User: The target is the bacterial large ribosomal subunit protein uL6.

Target sequence: MSRIGKMPIEISDKVEVNLSGNEIKVKGPLGELSYTFSDKVEVKKEDNSVIVTPLNEQANALWGTTRAIINNMIIGVSKGYKKTLEINGVGYKFEVSGNKLILSIGYSHKVEMQVPAGLKAELDEKLKNVLHISGIDKQLVGEFASKVRAKKKPEPYKGKGIKYSDEHIRRKAGKTGGK

Starting binder: SEELIYELRDLLTELSDTVVDLLPRLLEEEQGPVYDAANEVQAFVLRRIYRWSDARLEEMIGRVRGAIREARRIIRTGASPDRLLRMMDEIVSQ

Computed backbone of the complex, before any changes:
Amino acid sequence: MSRIGKMPIEISDKVEVNLSGNEIKVKGPLGELSYTFSDKVEVKKEDNSVIVTPLNEQANALWGTTRAIINNMIIGVSKGYKKTLEINGVGYKFEVSGNKLILSIGYSHKVEMQVPAGLKAELDEKLKNVLHISGIDKQLVGEFASKVRAKKKPEPYKGKGIKYSDEHIRRKAGKTGGK
Amino acid sequence: SEELIYELRDLLTELSDTVVDLLPRLLEEEQGPVYDAANEVQAFVLRRIYRWSDARLEEMIGRVRGAIREARRIIRTGASPDRLLRMMDEIVSQ
Repeated sequence: MSRIGKMPIEISDKVEVNLSGNEIKVKGPLGELSYTFSDKVEVKKEDNSVIVTPLNEQANALWGTTRAIINNMIIGVSKGYKKTLEINGVGYKFEVSGNKLILSIGYSHKVEMQVPAGLKAELDEKLKNVLHISGIDKQLVGEFASKVRAKKKPEPYKGKGIKYSDEHIRRKAGKTGGK
Repeated sequence: SEELIYELRDLLTELSDTVVDLLPRLLEEEQGPVYDAANEVQAFVLRRIYRWSDARLEEMIGRVRGAIREARRIIRTGASPDRLLRMMDEIVSQ
């Protein structure tokens, strides 16, 4: 029996939560999200909290996933989510035009990607090789950022490619002792 | 400091853009070496930039600015890239 499943998810200021059957709708300053949860978990709203409980012992994993999704929705509509990417390499470049992201990554042609609805892609105000991807849906932000990085993963010697800004490419100069 | 790191990273982008503009003006046999040297400067700096003191950052800012200025001079005058290559080699030899 898990006690952690009964820990309340705090509903932050100016976020509205509505439950109807197996559907939860979460509305905040940045937008709204909805989610249909399994009938093997119970979701209820008490005062300024959301409580998720498993309806049997076999629902413990599903309970944890459901709680995480709802918590992420509350954060998403109130604060939002953001992933930041860097592009490195001579001639490598991010460009943004409307809802298109355009990559110069060493091919004879530029690679175009559509920015999904609900996301915003914009270049950093100071560093032109830095791209910010933001939105209220944590999974969508992460998925799109991952797809962009996958277009040219960083290579280990010169670090050319697209990386997460907080990702450090671990490389050792192992052949000379690093002097 | 964060400001010096951002300044140096911005200069690396400017060097990249300037080298891209320079390459078509060079002899065919000169293009590869200049392209490779510019990539080596970028890799060298990015690998080390967060470990450098402010004094070291200011030194590197000056060196990268010098390389950009020389690349622009070559674009204007049609001069050989030999000095630019030596400047970039000196950066990565630090």

Model: All structures and binding outcomes here are computed, and none has been measured experimentally.

User: With the starting binder as the template, what about A to R at position 38, N to F at position 39 and E to Q at position 40?

Model: This variant is a much poorer predicted binder and cannot be placed reliably. All three sit on helix 2, where N39 hydrogen-bonds to the backbone of target V90. Phenylalanine's ring cannot do that, which may contribute.

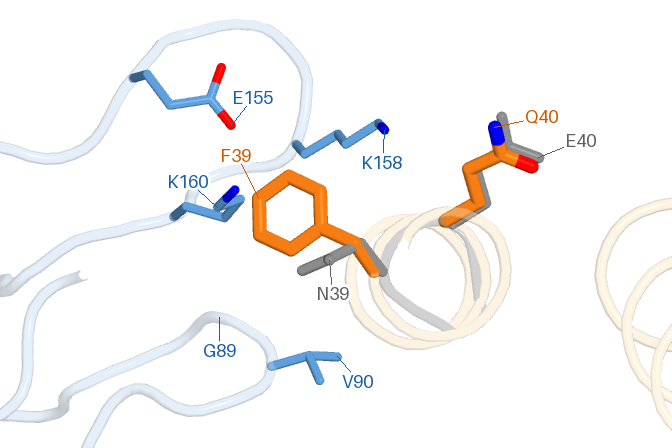
N to F at position 39 and E to Q at position 40, overlaid on the template's pose near target V90 and K158, with old side chains gray, new ones orange and target residues blue. In every panel, a dashed line is a polar contact in that particular model; some don't hold up in repeat predictions, and the text doesn't count them.

User: And R to I at position 9, D to W at position 10 and V to Y at position 19?

Model: These helix 1 mutations are predicted to impair binding severely, leaving the pose uncertain. Isoleucine cannot replace R9's salt bridge to target E86, and the aromatics may crowd target L127 and V90.

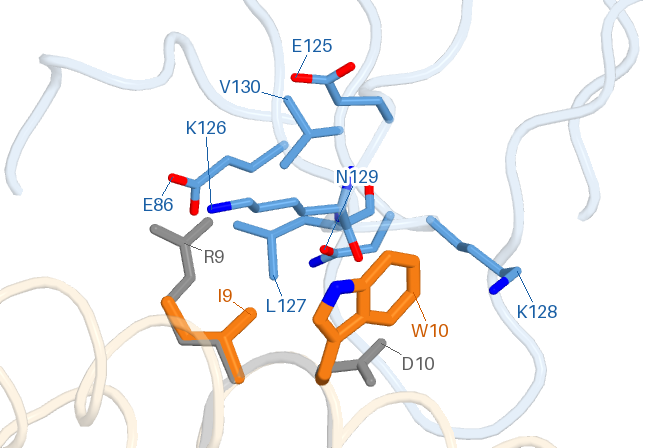
R to I at position 9 and D to W at position 10, overlaid on the template's pose near target E86 and L127.

User: What about T to Y at position 13, E to S at position 29 and R to E at position 76?

Model: They are predicted to be neutral, so the template stays. On helix 1, T13 only grazes target K128 and N129, while tyrosine rests against K128. The other positions make no lasting contact.

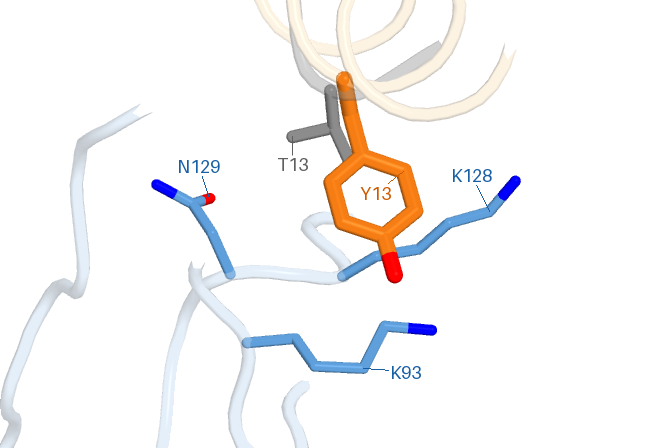
T to Y at position 13, with target K93, K128 and N129.

User: I to L at position 5, E to R at position 40 and R to S at position 47?

Model: The modelled interface deteriorates. Serine loses R47's hydrogen bond to the backbone of target Y157, and binder A43 loses contact with target K158, a lysine that R40 may repel. Position 5 stays outside the interface.

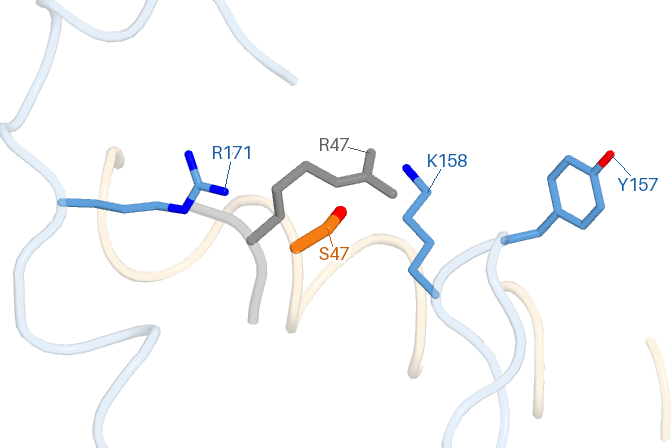
R to S at position 47, with target Y157, K158 and R171.

User: E to D at position 3, A to R at position 43 and R to Q at position 47?

Model: The combination is computed to be highly unfavorable, with no dependable pose. Little A43 lies against target K158, where arginine plausibly brings too much bulk and like charge. R47's hydrogen bond is also at risk.

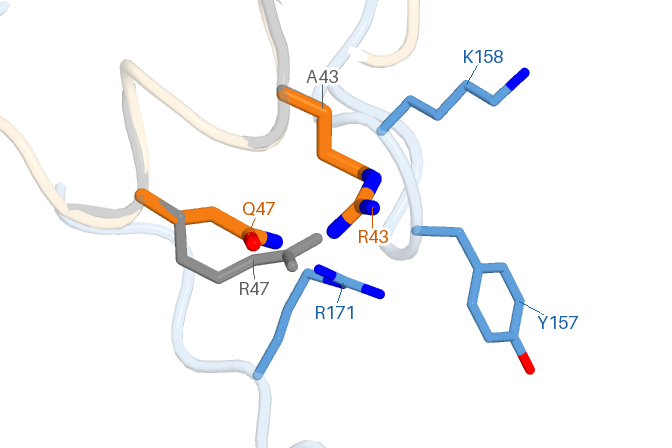
A to R at position 43 and R to Q at position 47, overlaid on the template's pose near target Y157 and K158.

User: D to A at position 10, T to Y at position 13 and D to M at position 17?

Model: This is a much better predicted binder and becomes the template. Y13 now lies against target K93, K128 and N129. M17 reaches target G91 and K93, where aspartate had no stable contact, while position 10 remains peripheral. Ring and methionine probably suit the lysines' hydrocarbon stems, but Y13 appeared earlier without a gain, so it cannot take sole credit.

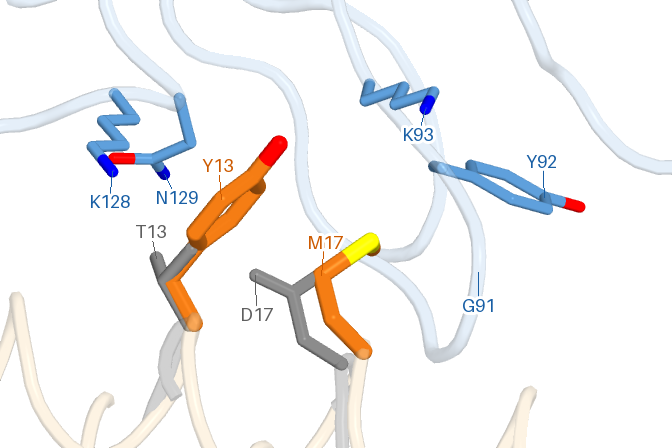
T to Y at position 13 and D to M at position 17, with target G91, K93, K128 and N129.

User: Y to R at position 13, E to K at position 40 and A to E at position 43?

Model: Predicted binding is greatly impaired, and the placement becomes unreliable. In this template E40 forms a salt bridge with target K158. K40 reverses that charge and R13 puts another positive charge beside target lysines, so repulsion is plausible.

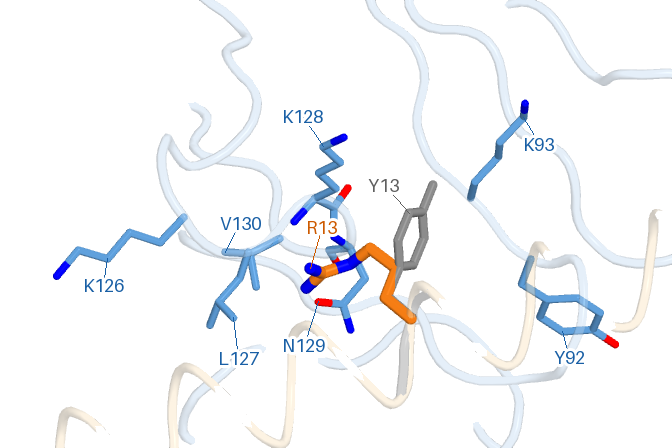
Y to R at position 13, overlaid on the template's pose near target K93 and K128.

User: S to N at position 16, A to I at position 38 and Q to T at position 94?

Model: These are predicted to be strongly deleterious, with no trustworthy pose. S16 hydrogen-bonds to the backbone of target G91, and A38 skims target V90. Larger residues may not fit beside this loop.

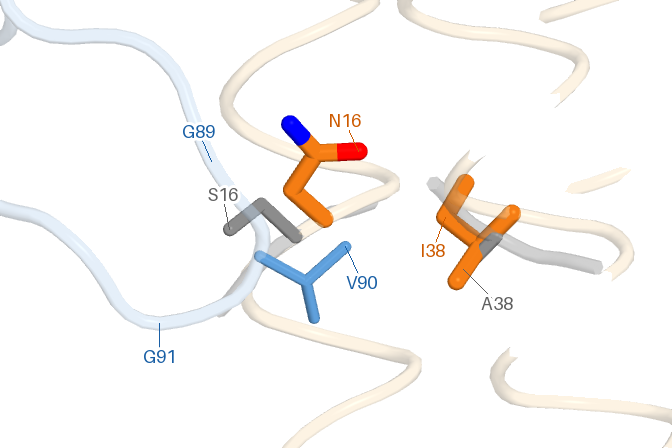
S to N at position 16 and A to I at position 38, with target G89, V90 and G91.

User: Y to V at position 13, E to K at position 40 and A to G at position 43?

Model: The modelled interface deteriorates sharply. Of tyrosine's target partners, valine keeps only N129. The salt bridge to target K158 disappears, and G43 hardly reaches that lysine. The binder shifts, gaining contacts with target K126 and H168 that apparently do not compensate.

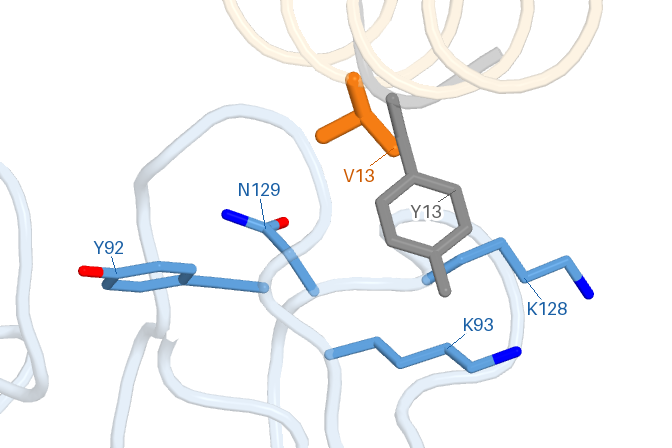
Y to V at position 13, with target K93, K128 and N129.

User: Y to V at position 13, N to S at position 39 and E to Q at position 40?

Model: The result is a far poorer predicted binder whose pose is unresolved. Valine lacks tyrosine's reach, serine may be too short to bond to target V90, and glutamine cannot form a salt bridge with target K158.

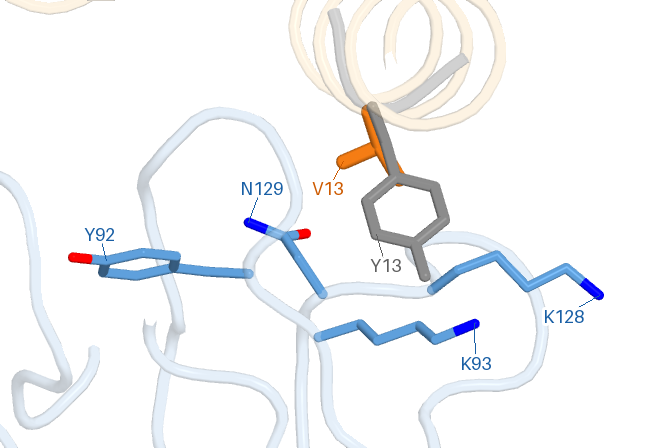
Y to V at position 13, with target Y92, K93, K128 and N129.

User: L to K at position 27, A to L at position 67 and M to R at position 87?

Model: These are predicted to improve binding, giving a new template. They lie in a loop, helix 3 and helix 4, respectively, without steady target contact before or after. The pose shifts, but the contacts do not explain the gain.

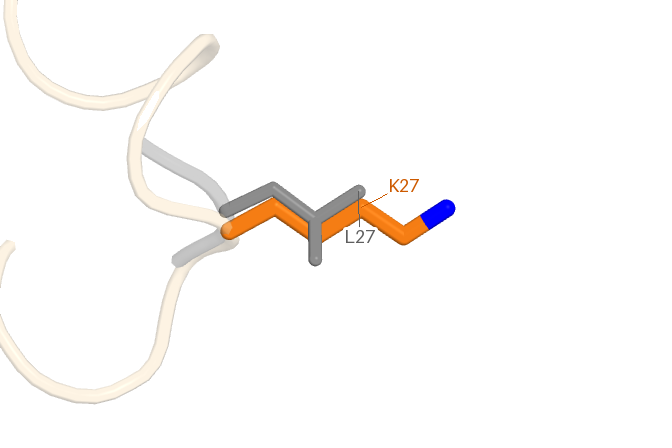
L to K at position 27, with no target residue close enough to draw.

User: V to Y at position 20, E to D at position 40 and R to Q at position 48?

Model: Predicted binding is essentially unchanged, and the template stays. Y20 settles against target V90 and G91, which valine only brushes, and D40 preserves the salt bridge to target K158. Position 48 makes no lasting contact. Binder S16 gains a hydrogen bond and R47 loses one, so gains and losses may cancel.

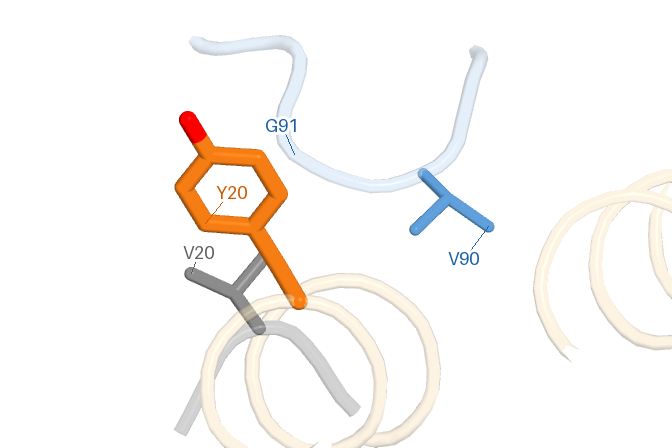
V to Y at position 20, with target V90 and G91.

User: S to P at position 16, Y to E at position 50 and S to A at position 93?

Model: This set is computed to be very unfavorable and yields no credible pose. Proline removes the hydroxyl that bonds to target G91 and may distort helix 1. Neither Y50 nor S93 touches the target consistently.

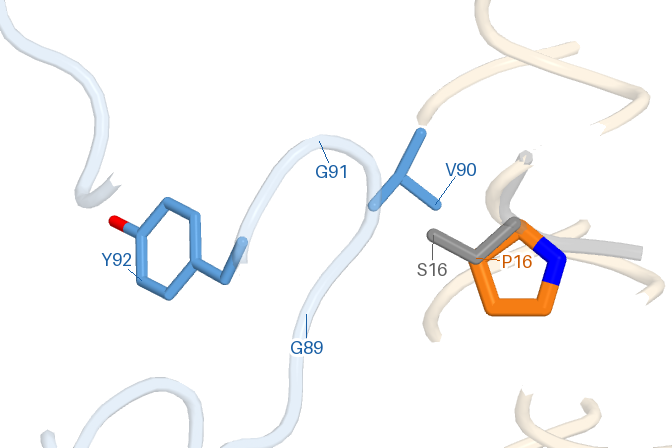
S to P at position 16, with target G89 through Y92.

User: R to W at position 9, R to S at position 48 and R to Y at position 51?

Model: A large deterioration of the modelled interface follows. W9 still touches target E86 and L127 but forms no salt bridge. R51, on helix 2, hydrogen-bonds to the backbone of target R170 and R171; tyrosine instead meets target K175 as the pose shifts. Either loss could matter.

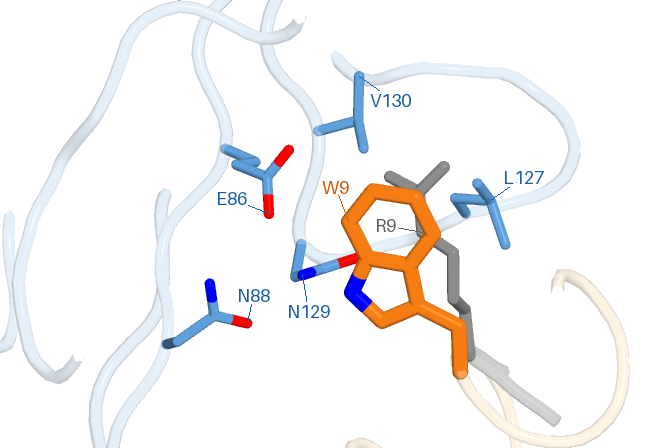
R to W at position 9, with target E86 and L127.

User: A to P at position 10, Y to V at position 35 and N to Y at position 39?

Model: They are predicted to be deleterious. The binder shifts, and Y39 trades asparagine's hydrogen bond to target V90 for backbone bonds to target K158 and K160. V35 still touches target V90. P10 rests against target L127 but may strain helix 1.

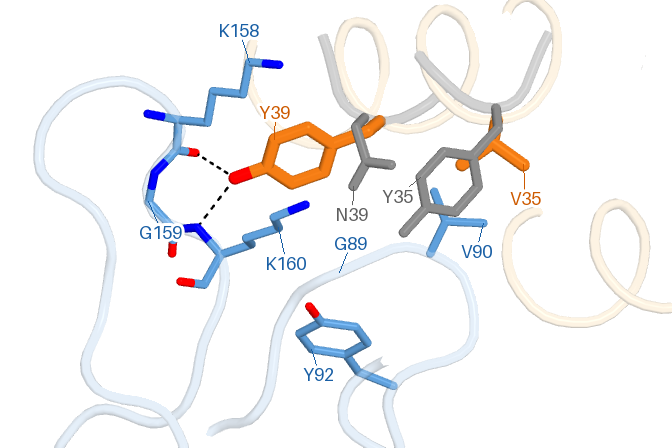
Y to V at position 35 and N to Y at position 39, with target V90, K158 and K160.

User: Q to K at position 42, A to V at position 43 and R to N at position 47?

Model: This is a much poorer predicted binder, with doubtful placement. Q42 and R47 hydrogen-bond to the backbone of target G89 and Y157, respectively. Their replacements may miss those bonds, and valine may crowd target K158.

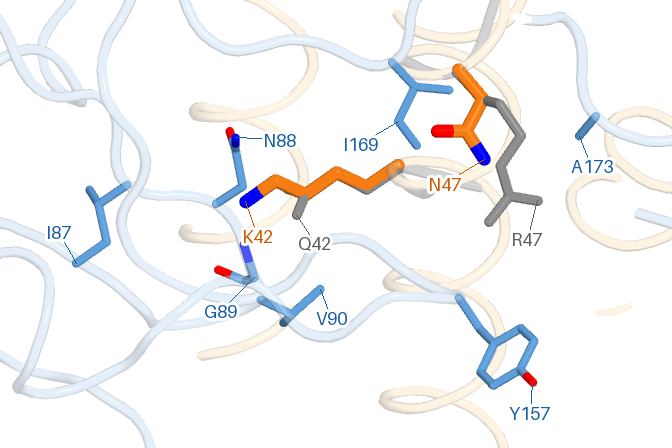
Q to K at position 42 and R to N at position 47, overlaid on the template's pose near target G89 and Y157.

User: R to L at position 9, S to A at position 16 and L to T at position 46?

Model: These are predicted to impair binding greatly, and no reliable pose emerges. They remove the charge pairing with target E86 and the hydroxyl bonding to target G91, and shorten the side chain against target N88. Their individual effects cannot be separated.

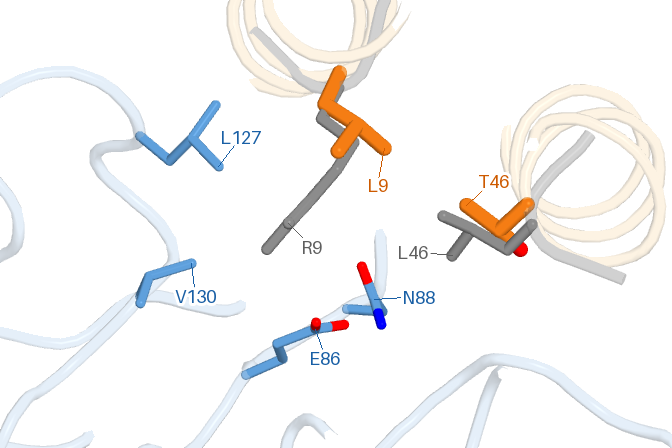
R to L at position 9 and L to T at position 46, with target E86, N88 and L127.

User: Which design is best overall?

Model: The template carrying A10, Y13, M17, K27, L67 and R87 is a far better predicted binder than the start, with a confidently modelled interface.

Its sequence: SEELIYELRALLYELSMTVVDLLPRLKEEEQGPVYDAANEVQAFVLRRIYRWSDARLEEMIGRVRGLIREARRIIRTGASPDRLLRRMDEIVSQ

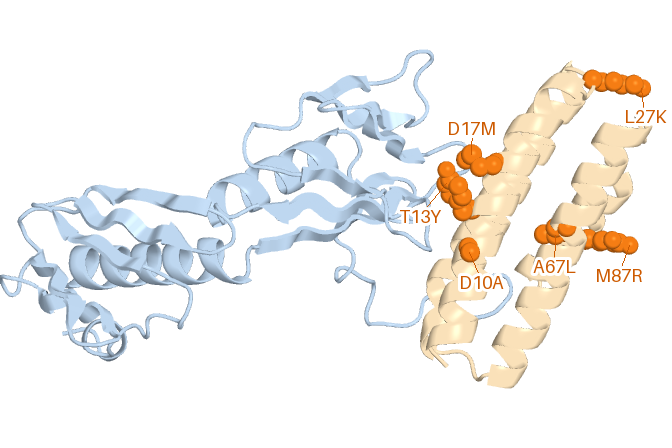
The final complex, with the target pale blue, the binder pale orange and side chains that differ from the start as orange spheres.

User: What does this target want from a binder?

Model: The predictions favor gripping the target's G89 to G91 loop between two helices. Binder S16, N39 and Q42 supply hydrogen bonds to its backbone, while V19 and Y35 cover target V90 and L46 meets target N88.

On helix 1, they favor positive R9 opposite target E86, with aromatic Y13 and hydrophobic M17 together by target K93. On helix 2, they favor an acid at position 40 and small A43 beside target K158, with long arginines at positions 47 and 51 reaching target backbone.

Because mutations come in groups, these preferences are inferences. The predictions argue against positive charge facing target K158, extra bulk at positions 38 and 43, proline in helix 1, and giving up the polar contacts at positions 9, 16 and 39.